The target is a bacterial plasmid stabilization protein.

Target sequence: MGKYKIEFSKPAVKDYMKLPKDYKVLVDLALLKLSEGLPVDIKPLRGEKDIYRLRVGRYRILFLIIEDTLVITKIGPRGDVYK

Starting antibody Fv, with each chain numbered sequentially: VH: QVQLPESGPRLVKPSETLSLTCSVSGESIETSPSYWTWIRQHPGKGLEWIGNIDVLENTNYSPSLKTRLTISIDTSKNQFYLRLNSATAADTAVYYCARDGSRTIAAKKNDEPRTVWGQGTTVTVSS VL: DIVMTQSPLSLPVTPGEPASISCRSSQSLVGLDGVNYLDWYLQKPGQSPQLLIYLASRRDSGVPDRFSGSGSGTYFTLKISRVEAEDVGVYYCMQSRQNPYTFGQGTKVEIK

Here is the predicted structure of the unmutated complex.
């Protein structure tokens, strides 16, 4: 069982569904590890308070931590994910 | 709790269109990374996967039904739909809709099932 | 289409005893990600199917730990360590490796 619940914002669900099939799987595995508190490639987002990014190959997953929940807010290639 | 009641006519005449609605409650389709799925079970038989749709309206259809089949989604009503044209007696079955998250390792957390099925509705195609 | 073959098709059991159901696929269910796309469902009498095991070995939320799944490639097993009366019904394996998704024929588990 994981340490965190995972929720998706409306835009993030659409971002997820747009991923190539093999990247959907890699993102799933990374999110599972993150939710269980296992080592993953995360960093605070520069210039933003409370926003984190998870790196999966050429993709980035932006998320917030709210109590016991990881809220996925955006998924995209490195150049596109940062407004 | 997520619930997915199926609704629509229980009796369909041959050659007419079988139309069903799945009404999703307890969860928003727009915030679920799930596949919204139709399955049927013929009388006294096993399960047959019909197809699915995602929030981007990408569809996957069983090849045996593809030429007659349309699955659509209306996120504003939190519903998805099955249309099966040119019904025959072979289409008589119990029809289930389902939220399928079983392919997504990180979808949904503890205390919530990854896949939830509706109670099913029987459709008879009477010749 | 990937053909799913279950064995046995009928499984009379005594409460408290173990039970085992096998599922064989006509093609490998291993995706490019190394994951086995094989699920197990239980349809209890008068109910809709419920997911027990996904991705070959992962129990769904709320599924008792007496249920376990194992296997890889083309051969998979569902085990019940100690059958209870509420475990009766028809068990199905299903592959989601490729379209169309296909089910096994079902295994009817019933009390002797």
């Amino acid at each position: 069982m994981g340490k965190y619940k995972i929720e998706f914002s409306k835009p993030a669900v659409k971002d997820y569904m747009k991923l190539p099939k093999d990247y959907k799987v890699l993102v799933d595995l990374a999110l599972l590890k993150l939710s269980e508190g296992l080592p993953v490639d995360i960093k605070p987002l520069r210039g933003e308070k409370d926003i984190y990014r998870l790196r999966v190959g050429r993709y980035r997953i932006l998320f917030l931590i709210i109590e016991d929940t990881l809220v996925i807010t955006k998924i995209g290639p490195r150049g596109d994910v940062y407004k | 709790q997520v619930q997915l009641p199926e609704s629509g006519p229980r009796l369909v005449k041959p050659s007419e269109t079988l139309s069903l609605t799945c009404s999703v409650s307890g969860e928003s389709i727009e915030t679920s990374p799930s596949y919204w799925t139709w399955i049927r079970q013929h009388p006294g038989k096993g399960l047959e996967w019909i197809g699915n749709i995602d929030v981007l309206e990408n569809t996957n259809y069983s090849p045996s039904l593809k030429t007659r089949l349309t699955i659509s989604i209306d996120t504003s009503k939190n519903q998805f739909y099955l249309r099966l044209n040119s019904a025959t007696a072979a289409d008589t079955a119990v029809y289930y809709c389902a939220r399928d998250g079983s392919r997504t390792i990180a979808a949904k957390k503890n205390d919530e099932p990854r896949t939830v099925w509706g109670q099913g509705t029987t459709v008879t195609v009477s010749s | 289409d990937i053909v799913m073959t279950q064995s046995p098709l009928s499984l009379p059991v005594t409460p408290g005893e173990p039970a085992s159901i096998s599922c064989r696929s006509s093609q490998s269910l291993v995706g490019l990600d190394g994951v086995n796309y094989l699920d197990w469902y239980l349809q209890k009498p008068g109910q809709s199917p419920q997911l027990l095991i996904y991705l070959a070995s992962r129990r769904d939320s709320g599924v008792p730990d007496r249920f376990s799944g194992s296997g890889s490639g083309t051969y998979f097993t569902l085990k019940i360590s100690r059958v209870e009366a509420e475990d009766v019904g028809v068990y199905y394996c299903m592959q989601s490796r490729q379209n169309p998704y296909t089910f096994g024929q079902g295994t009817k588990v019933e009390i002797k």

All structures and changes in binding described here are computed predictions, not laboratory measurements.

## Candidate 1

The first candidate is heavy-chain p.Pro33Phe + p.Thr104Tyr. Pro33 rests against target Phe8 and Tyr16, while Thr104 hydrogen-bonds to that tyrosine and touches target Asp28. Against the starting design, the predicted result is worse, so the start remains the current lead.

Neither new side chain can be placed reliably. Aromatic rings may crowd these sites, but their separate effects are unresolved here.

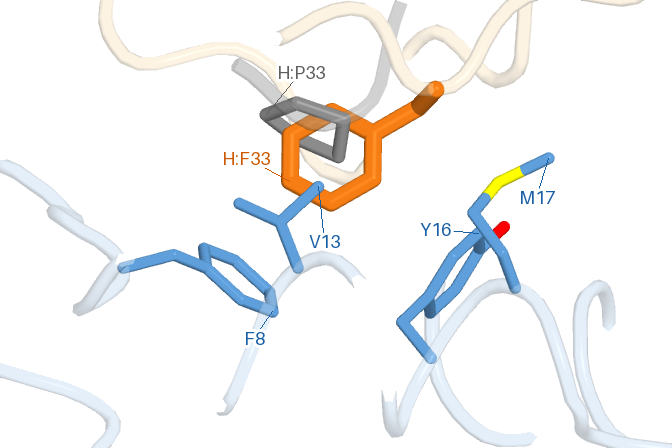
Heavy-chain p.Pro33Phe, old side chain in gray and new in orange, with target Phe8, Val13, Tyr16 and Met17 in blue. In every panel, a dashed line is a polar contact in that particular model; the description keeps to bonds found in a majority of the models.

## Candidate 2

Heavy-chain p.Leu56Phe + light-chain p.Arg97Phe alters a leucine lying against target Lys14, Met17 and Lys18, and an arginine near the like charge of target Lys21. The pair greatly weakens predicted binding.

The modelled pose is uncertain. Any relief of charge repulsion is perhaps outweighed by the poor fit of one or both rings.

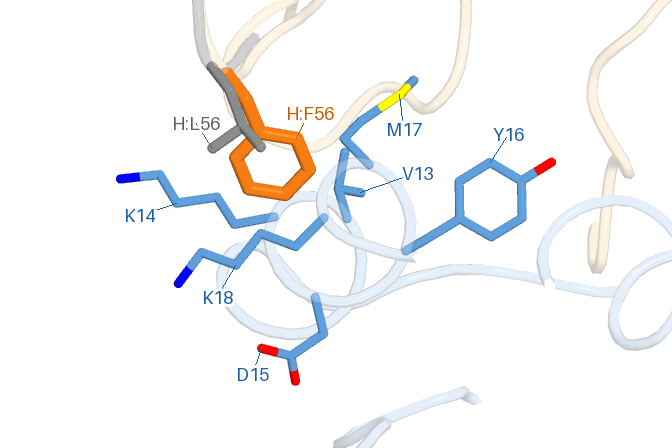
Heavy-chain p.Leu56Phe, superimposed on the earlier pose near target Lys14, Met17 and Lys18.

## Candidate 3

Heavy-chain p.Ile105Lys replaces a CDR-H3 residue in contact with target Asp28 and Leu32. Predicted binding strength seems lower than for the current lead.

No dependable pose emerges to support a salt bridge with the aspartate. A flexible, charged side chain may be a poor partner for the neighboring target leucine.

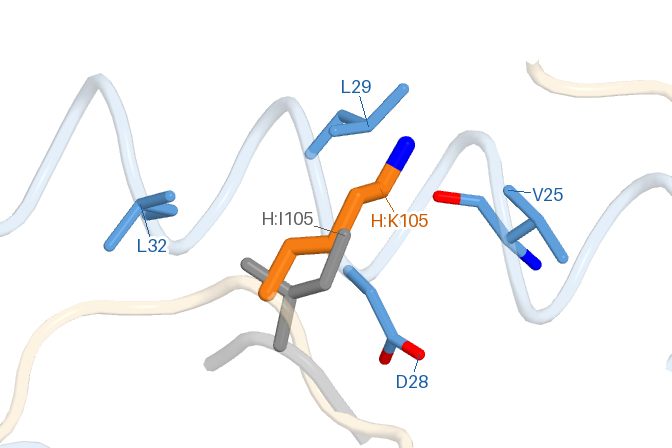
Heavy-chain p.Ile105Lys, overlaid on the earlier pose beside target Asp28 and Leu32.

## Candidate 4

Heavy-chain p.Leu56Gln puts an amide where leucine meets target Lys14, Met17 and Lys18. The variant is predicted to engage the target far less strongly than the current lead does.

Its contacts cannot be assigned with confidence. Methionine and the hydrocarbon stems of lysines offer a nonpolar surface, which plausibly suits leucine better than polar glutamine.

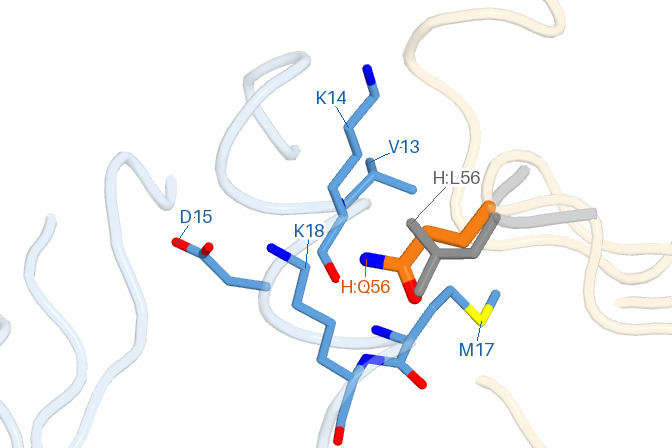
Heavy-chain p.Leu56Gln, superimposed on the earlier pose near target Lys14, Met17 and Lys18.

## Candidate 5

Heavy-chain p.Arg103Val + light-chain p.Leu55Ile changes an arginine close to target Lys21 and a leucine with no consistent target contact. According to the prediction, this variant binds far better, and it becomes the current lead.

Heavy-chain Val103 makes a backbone hydrogen bond to target Asp28 and nestles against target Asp28 and Leu32, while light-chain Ile55 grazes target Leu29. Elsewhere, heavy-chain Tyr35 gains a hydrogen bond to target Lys24, and heavy-chain Ser102 settles against target Tyr16. Trading a repelled positive charge for a compact nonpolar group may let the binder seat more closely, although neither replacement is tested alone.

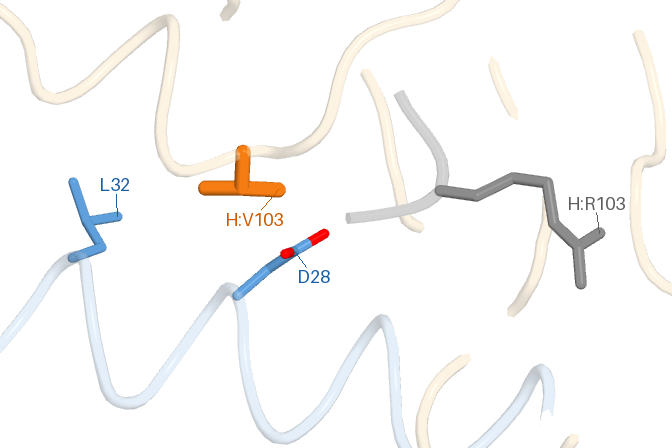
Heavy-chain p.Arg103Val beside target Asp28 and Leu32, with the old binder overlaid on the new pose.

## Candidate 6

Heavy-chain p.Thr115Val exchanges a hydroxyl for a methyl group at a CDR-H3 position with no persistent target contact. It is likely an improvement in predicted binding and is carried forward.

Valine makes no stable contact either, so the contacts do not explain the gain. An effect on loop conformation is possible.

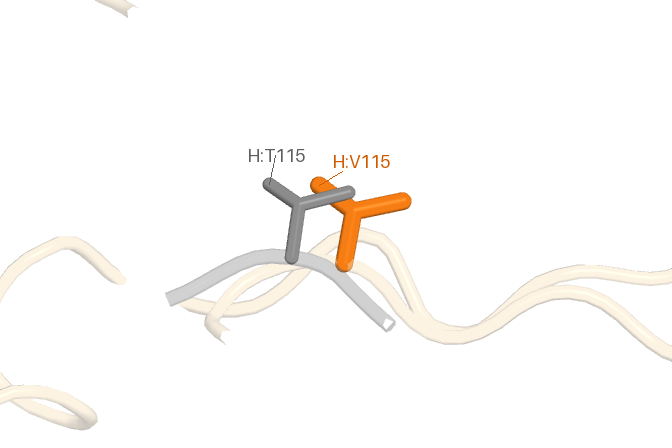
Heavy-chain p.Thr115Val, with no target residue near enough to be shown.

## Candidate 7

Light-chain p.Arg97Asn replaces an arginine that now only brushes target Lys21. Compared with the current lead, the computed outcome is worse.

Asn97 forms a backbone hydrogen bond to that lysine, but light-chain Tyr101 loses its own hydrogen bond to the same residue. The new bond may not repay the lost one.

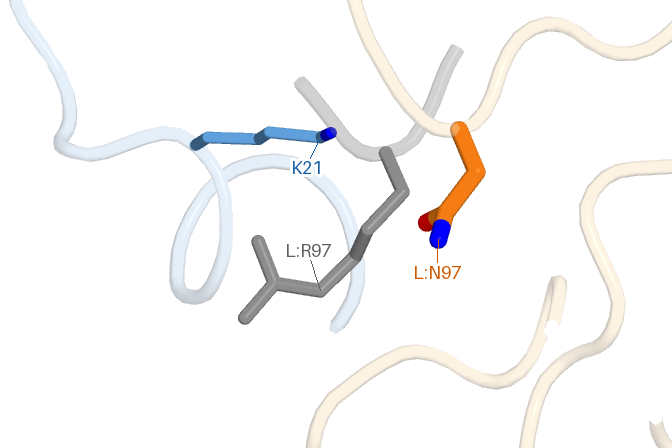
Light-chain p.Arg97Asn next to target Lys21.

## Candidate 8

Heavy-chain p.Thr104His + p.Ala107Met enlarges two CDR-H3 residues. Thr104 sits among target Ile6, Phe8, Asp28 and Leu31, while Ala107 touches target Ile6 and shares a backbone-to-backbone hydrogen bond with it. The pair sharply weakens modelled binding.

His104 hydrogen-bonds to target Asp28 and keeps the isoleucine and phenylalanine contacts, but leaves target Leu31. Met107 reaches target Leu32 but lacks the backbone bond. Although contacts appear elsewhere, heavy-chain Ser102 loses a hydrogen bond to target Asp28, and light-chain Leu32 parts from target Asp22. The added bulk probably shifts a closely fitted loop.

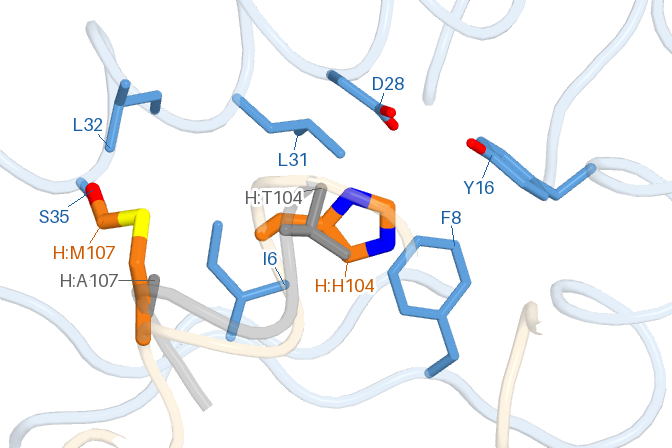
Heavy-chain p.Thr104His + p.Ala107Met among target Ile6, Phe8, Asp28, Leu31 and Leu32.

## Candidate 9

Heavy-chain p.Pro33Phe now comes alone, at the proline lying against target Phe8 and Tyr16. Predicted binding strength seems far lower than for the current lead.

The complex has no well-defined pose. Proline's small ring may both fit this aromatic surface and restrain CDR-H1 in a way that phenylalanine cannot.

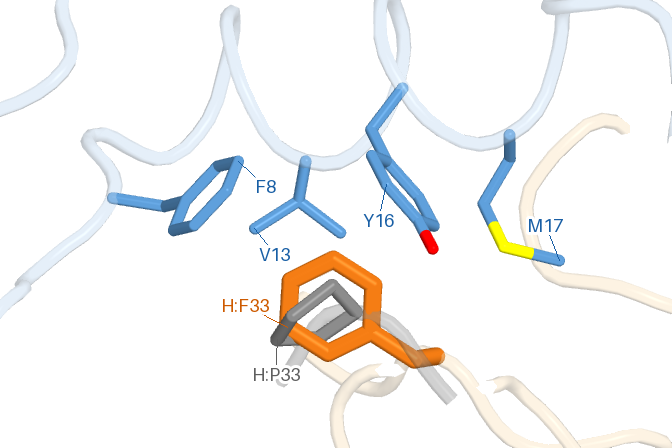
Heavy-chain p.Pro33Phe near target Phe8, Val13, Tyr16 and Met17.

## Candidate 10

Heavy-chain p.Tyr35Thr shortens a side chain that leans on target Met17 and hydrogen-bonds to target Lys24. The variant is expected to engage the target much less strongly than the current lead does.

Thr35 holds no lasting contact, and light-chain Leu32 loses touch with target Asp22. Threonine retains a hydroxyl but apparently lacks the reach that the ring provides.

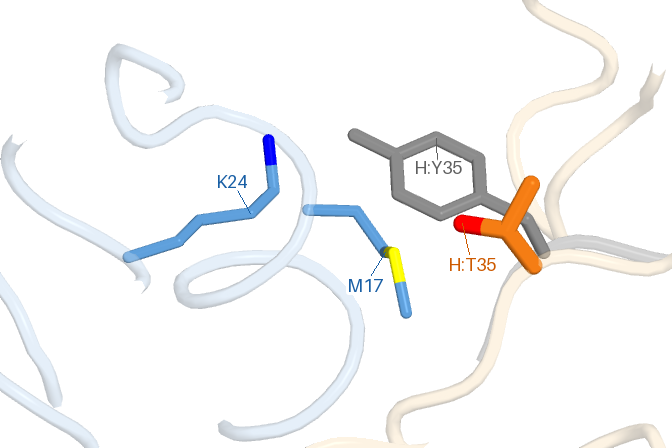
Heavy-chain p.Tyr35Thr with target Met17 and Lys24.

## Candidate 11

Heavy-chain p.Pro33Gln + light-chain p.Val35Tyr changes the proline beside target Phe8 and Tyr16 and a valine touching target Val25. According to the prediction, the variant binds far worse than the current lead.

The new contacts are uncertain. The result fits a preference for proline at heavy-chain position 33, though the larger light-chain residue could also contribute.

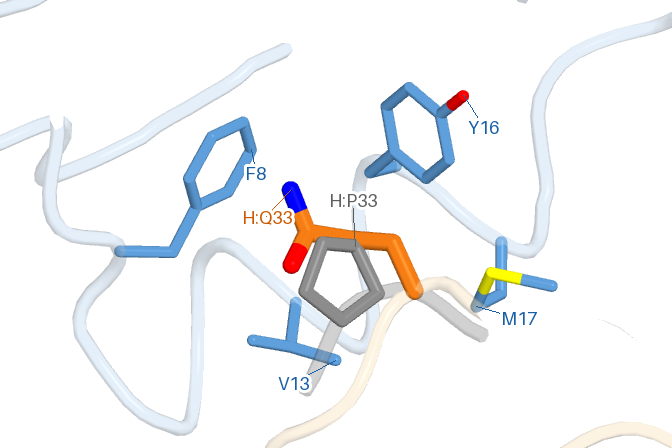
Heavy-chain p.Pro33Gln near target Phe8, Val13, Tyr16 and Met17.

## Candidate 12

Light-chain p.Tyr37Phe + p.Arg58Tyr alters a tyrosine resting on target Lys21 and Val25 and an arginine that skims target Leu29 and Leu32. The pair is likely a gain in predicted binding, and the variant becomes the current lead.

Phe37 keeps both contacts and adds target Asp22, while Tyr58 lies against target Leu29. Shedding a hydroxyl and a charge may suit this partly nonpolar helix face, but the credit cannot be divided between the replacements.

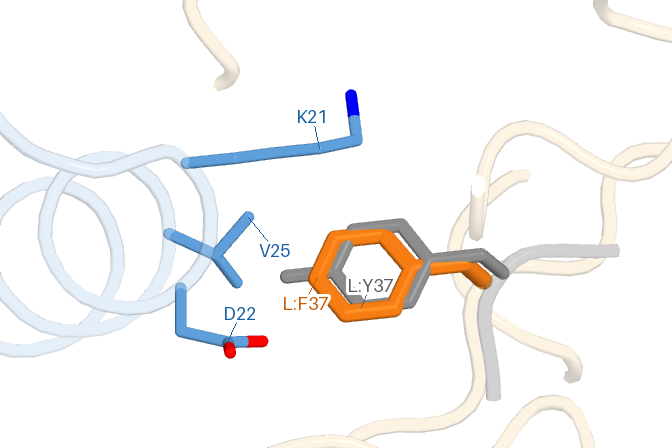
Light-chain p.Tyr37Phe beside target Lys21, Asp22 and Val25.

## Candidate 13

Heavy-chain p.Ser102Gly + light-chain p.Tyr101Phe changes a serine that hydrogen-bonds to target Tyr16 and Asp28 and a tyrosine that hydrogen-bonds to target Lys21. Relative to the current lead, the predicted result is far worse.

Both new residues make only glancing contact with those partners, and heavy-chain Thr104 draws away from target Asp28 and Leu31. The hydroxyls probably help position the loops, though their individual importance is unknown.

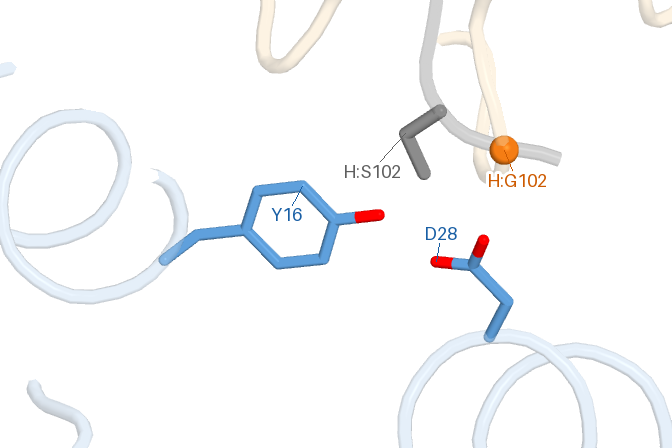
Heavy-chain p.Ser102Gly with target Tyr16 and Asp28.

## Candidate 14

Heavy-chain p.Ala107Pro + light-chain p.Phe37Met replaces the alanine on target Ile6 and the ring spanning target Lys21, Asp22 and Val25. The combination greatly weakens computed binding.

Pro107 merely grazes target Lys5, heavy-chain Thr104 also loses target Ile6, and Met37 gives up target Asp22. Proline, with its constrained backbone and missing amide hydrogen, may misalign the loop along the target strand, while methionine may cover the helix less well.

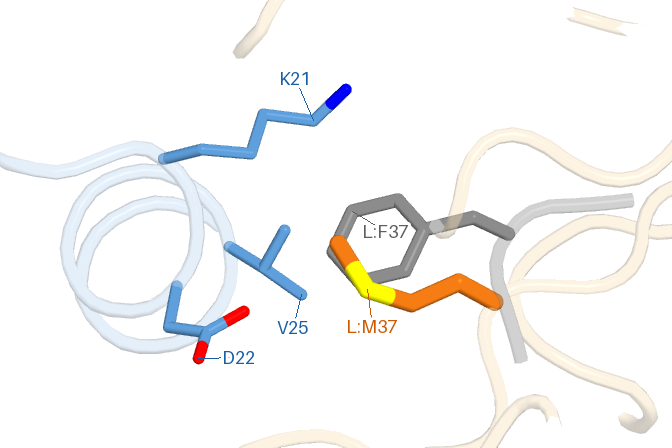
Light-chain p.Phe37Met beside target Lys21, Asp22 and Val25.

## Candidate 15

Light-chain p.Asp33Met places a nonpolar side chain where aspartate touches target Leu26. Modelled binding strength seems lower than for the current lead.

Met33 keeps that contact, and light-chain Ile55 gains one with target Val25. However, heavy-chain Val103 loses target Leu32, and heavy-chain Thr104 loses target Asp28. A locally reasonable match may thus shift the binder at the expense of CDR-H3.

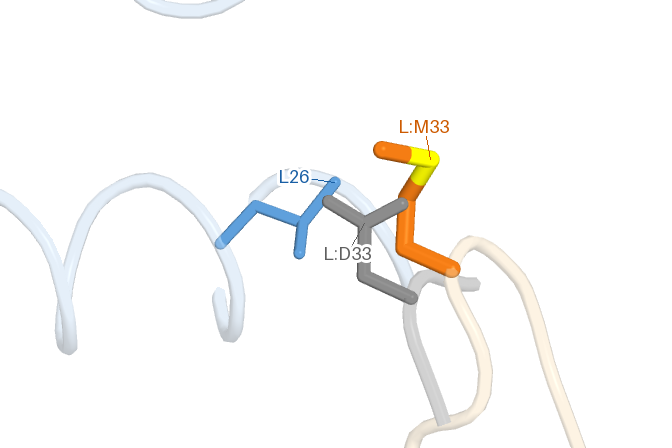
Light-chain p.Asp33Met next to target Leu26.

## Candidate 16

Light-chain p.Leu32Trp enlarges a residue lodged against target Asp22, Tyr23 and Leu26. The variant is predicted to engage the target less strongly than the current lead does.

Trp32 retains the first two contacts and adds hydrogen bonding to target Asp22, but loses target Leu26. Leucine's nonpolar fit may be worth more than new polar bonds, which must compete with water.

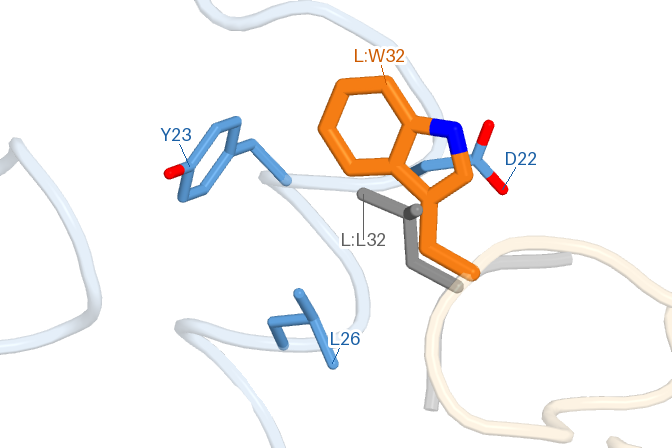
Light-chain p.Leu32Trp with target Asp22, Tyr23 and Leu26.

## Candidate 17

Heavy-chain p.Asn110Ile + light-chain p.Leu32Trp changes that same leucine along with an asparagine that touches target Lys5 and hydrogen-bonds to the backbone of target Ile6. The pair is likely a large setback for predicted binding.

Ile110 has no sustained contact. Trp32 meets target Pro20, Asp22 and Tyr23, with a backbone hydrogen bond to the aspartate, but again misses target Leu26. The drop is larger than with tryptophan alone, suggesting that the asparagine's hold on the strand matters.

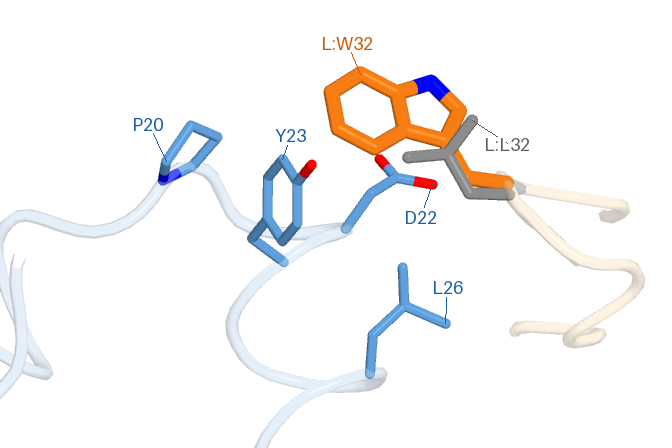
Light-chain p.Leu32Trp with target Pro20, Asp22, Tyr23 and Leu26.

## The final design

The best design overall is candidate 12, which carries heavy-chain p.Arg103Val + p.Thr115Val and light-chain p.Tyr37Phe + p.Leu55Ile + p.Arg58Tyr. It is predicted to bind far better than the starting design, with a confidently modelled interface.

Final sequence: VH: QVQLPESGPRLVKPSETLSLTCSVSGESIETSPSYWTWIRQHPGKGLEWIGNIDVLENTNYSPSLKTRLTISIDTSKNQFYLRLNSATAADTAVYYCARDGSVTIAAKKNDEPRVVWGQGTTVTVSS VL: DIVMTQSPLSLPVTPGEPASISCRSSQSLVGLDGVNFLDWYLQKPGQSPQLLIYIASYRDSGVPDRFSGSGSGTYFTLKISRVEAEDVGVYYCMQSRQNPYTFGQGTKVEIK

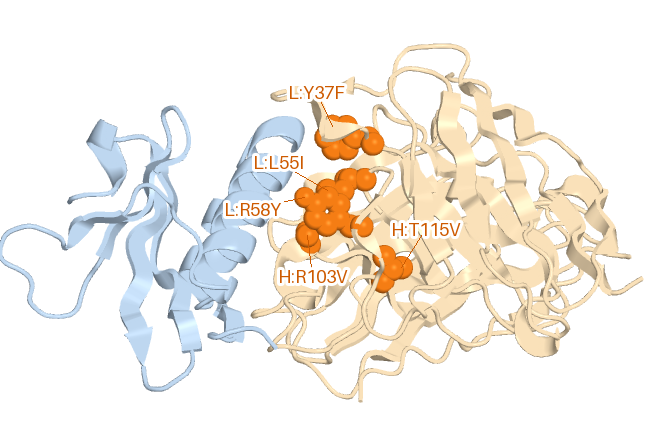
The final complex, with the target in pale blue, the binder in pale orange and side chains that differ from the start as orange spheres.

In heavy-chain CDR-H3, the predictions favor compact side chains and well-placed hydrogen bonds. Ser102 bonds to target Tyr16 and Asp28, while Val103 and Thr104 together cover target Ile6, Asp28, Leu31 and Leu32. Small Ala107 and polar Asn110 follow the target strand at Lys5 and Ile6. Val115 is favored without any direct contact.

Elsewhere on the heavy chain, they favor rigid Pro33 against target Phe8 and Tyr16, the long reach of Tyr35 to target Lys24, and aliphatic Leu56 by target Met17. Heavy-chain Glu30 and Lys108 form salt bridges with target Lys10 and Glu36, though no candidate tests them.

On the light chain, the favored design sets Leu32, Phe37, Ile55 and Tyr58, all aliphatic or aromatic, along the target helix from Lys21 to Leu29. It keeps light-chain Asp33, along with Tyr101 hydrogen-bonded to target Lys21 and Arg97 in a salt bridge with target Asp22.

The predictions generally disfavor adding bulk at closely fitted sites, making nonpolar contacts polar, and removing established hydrogen bonds, even when a new contact appears in exchange.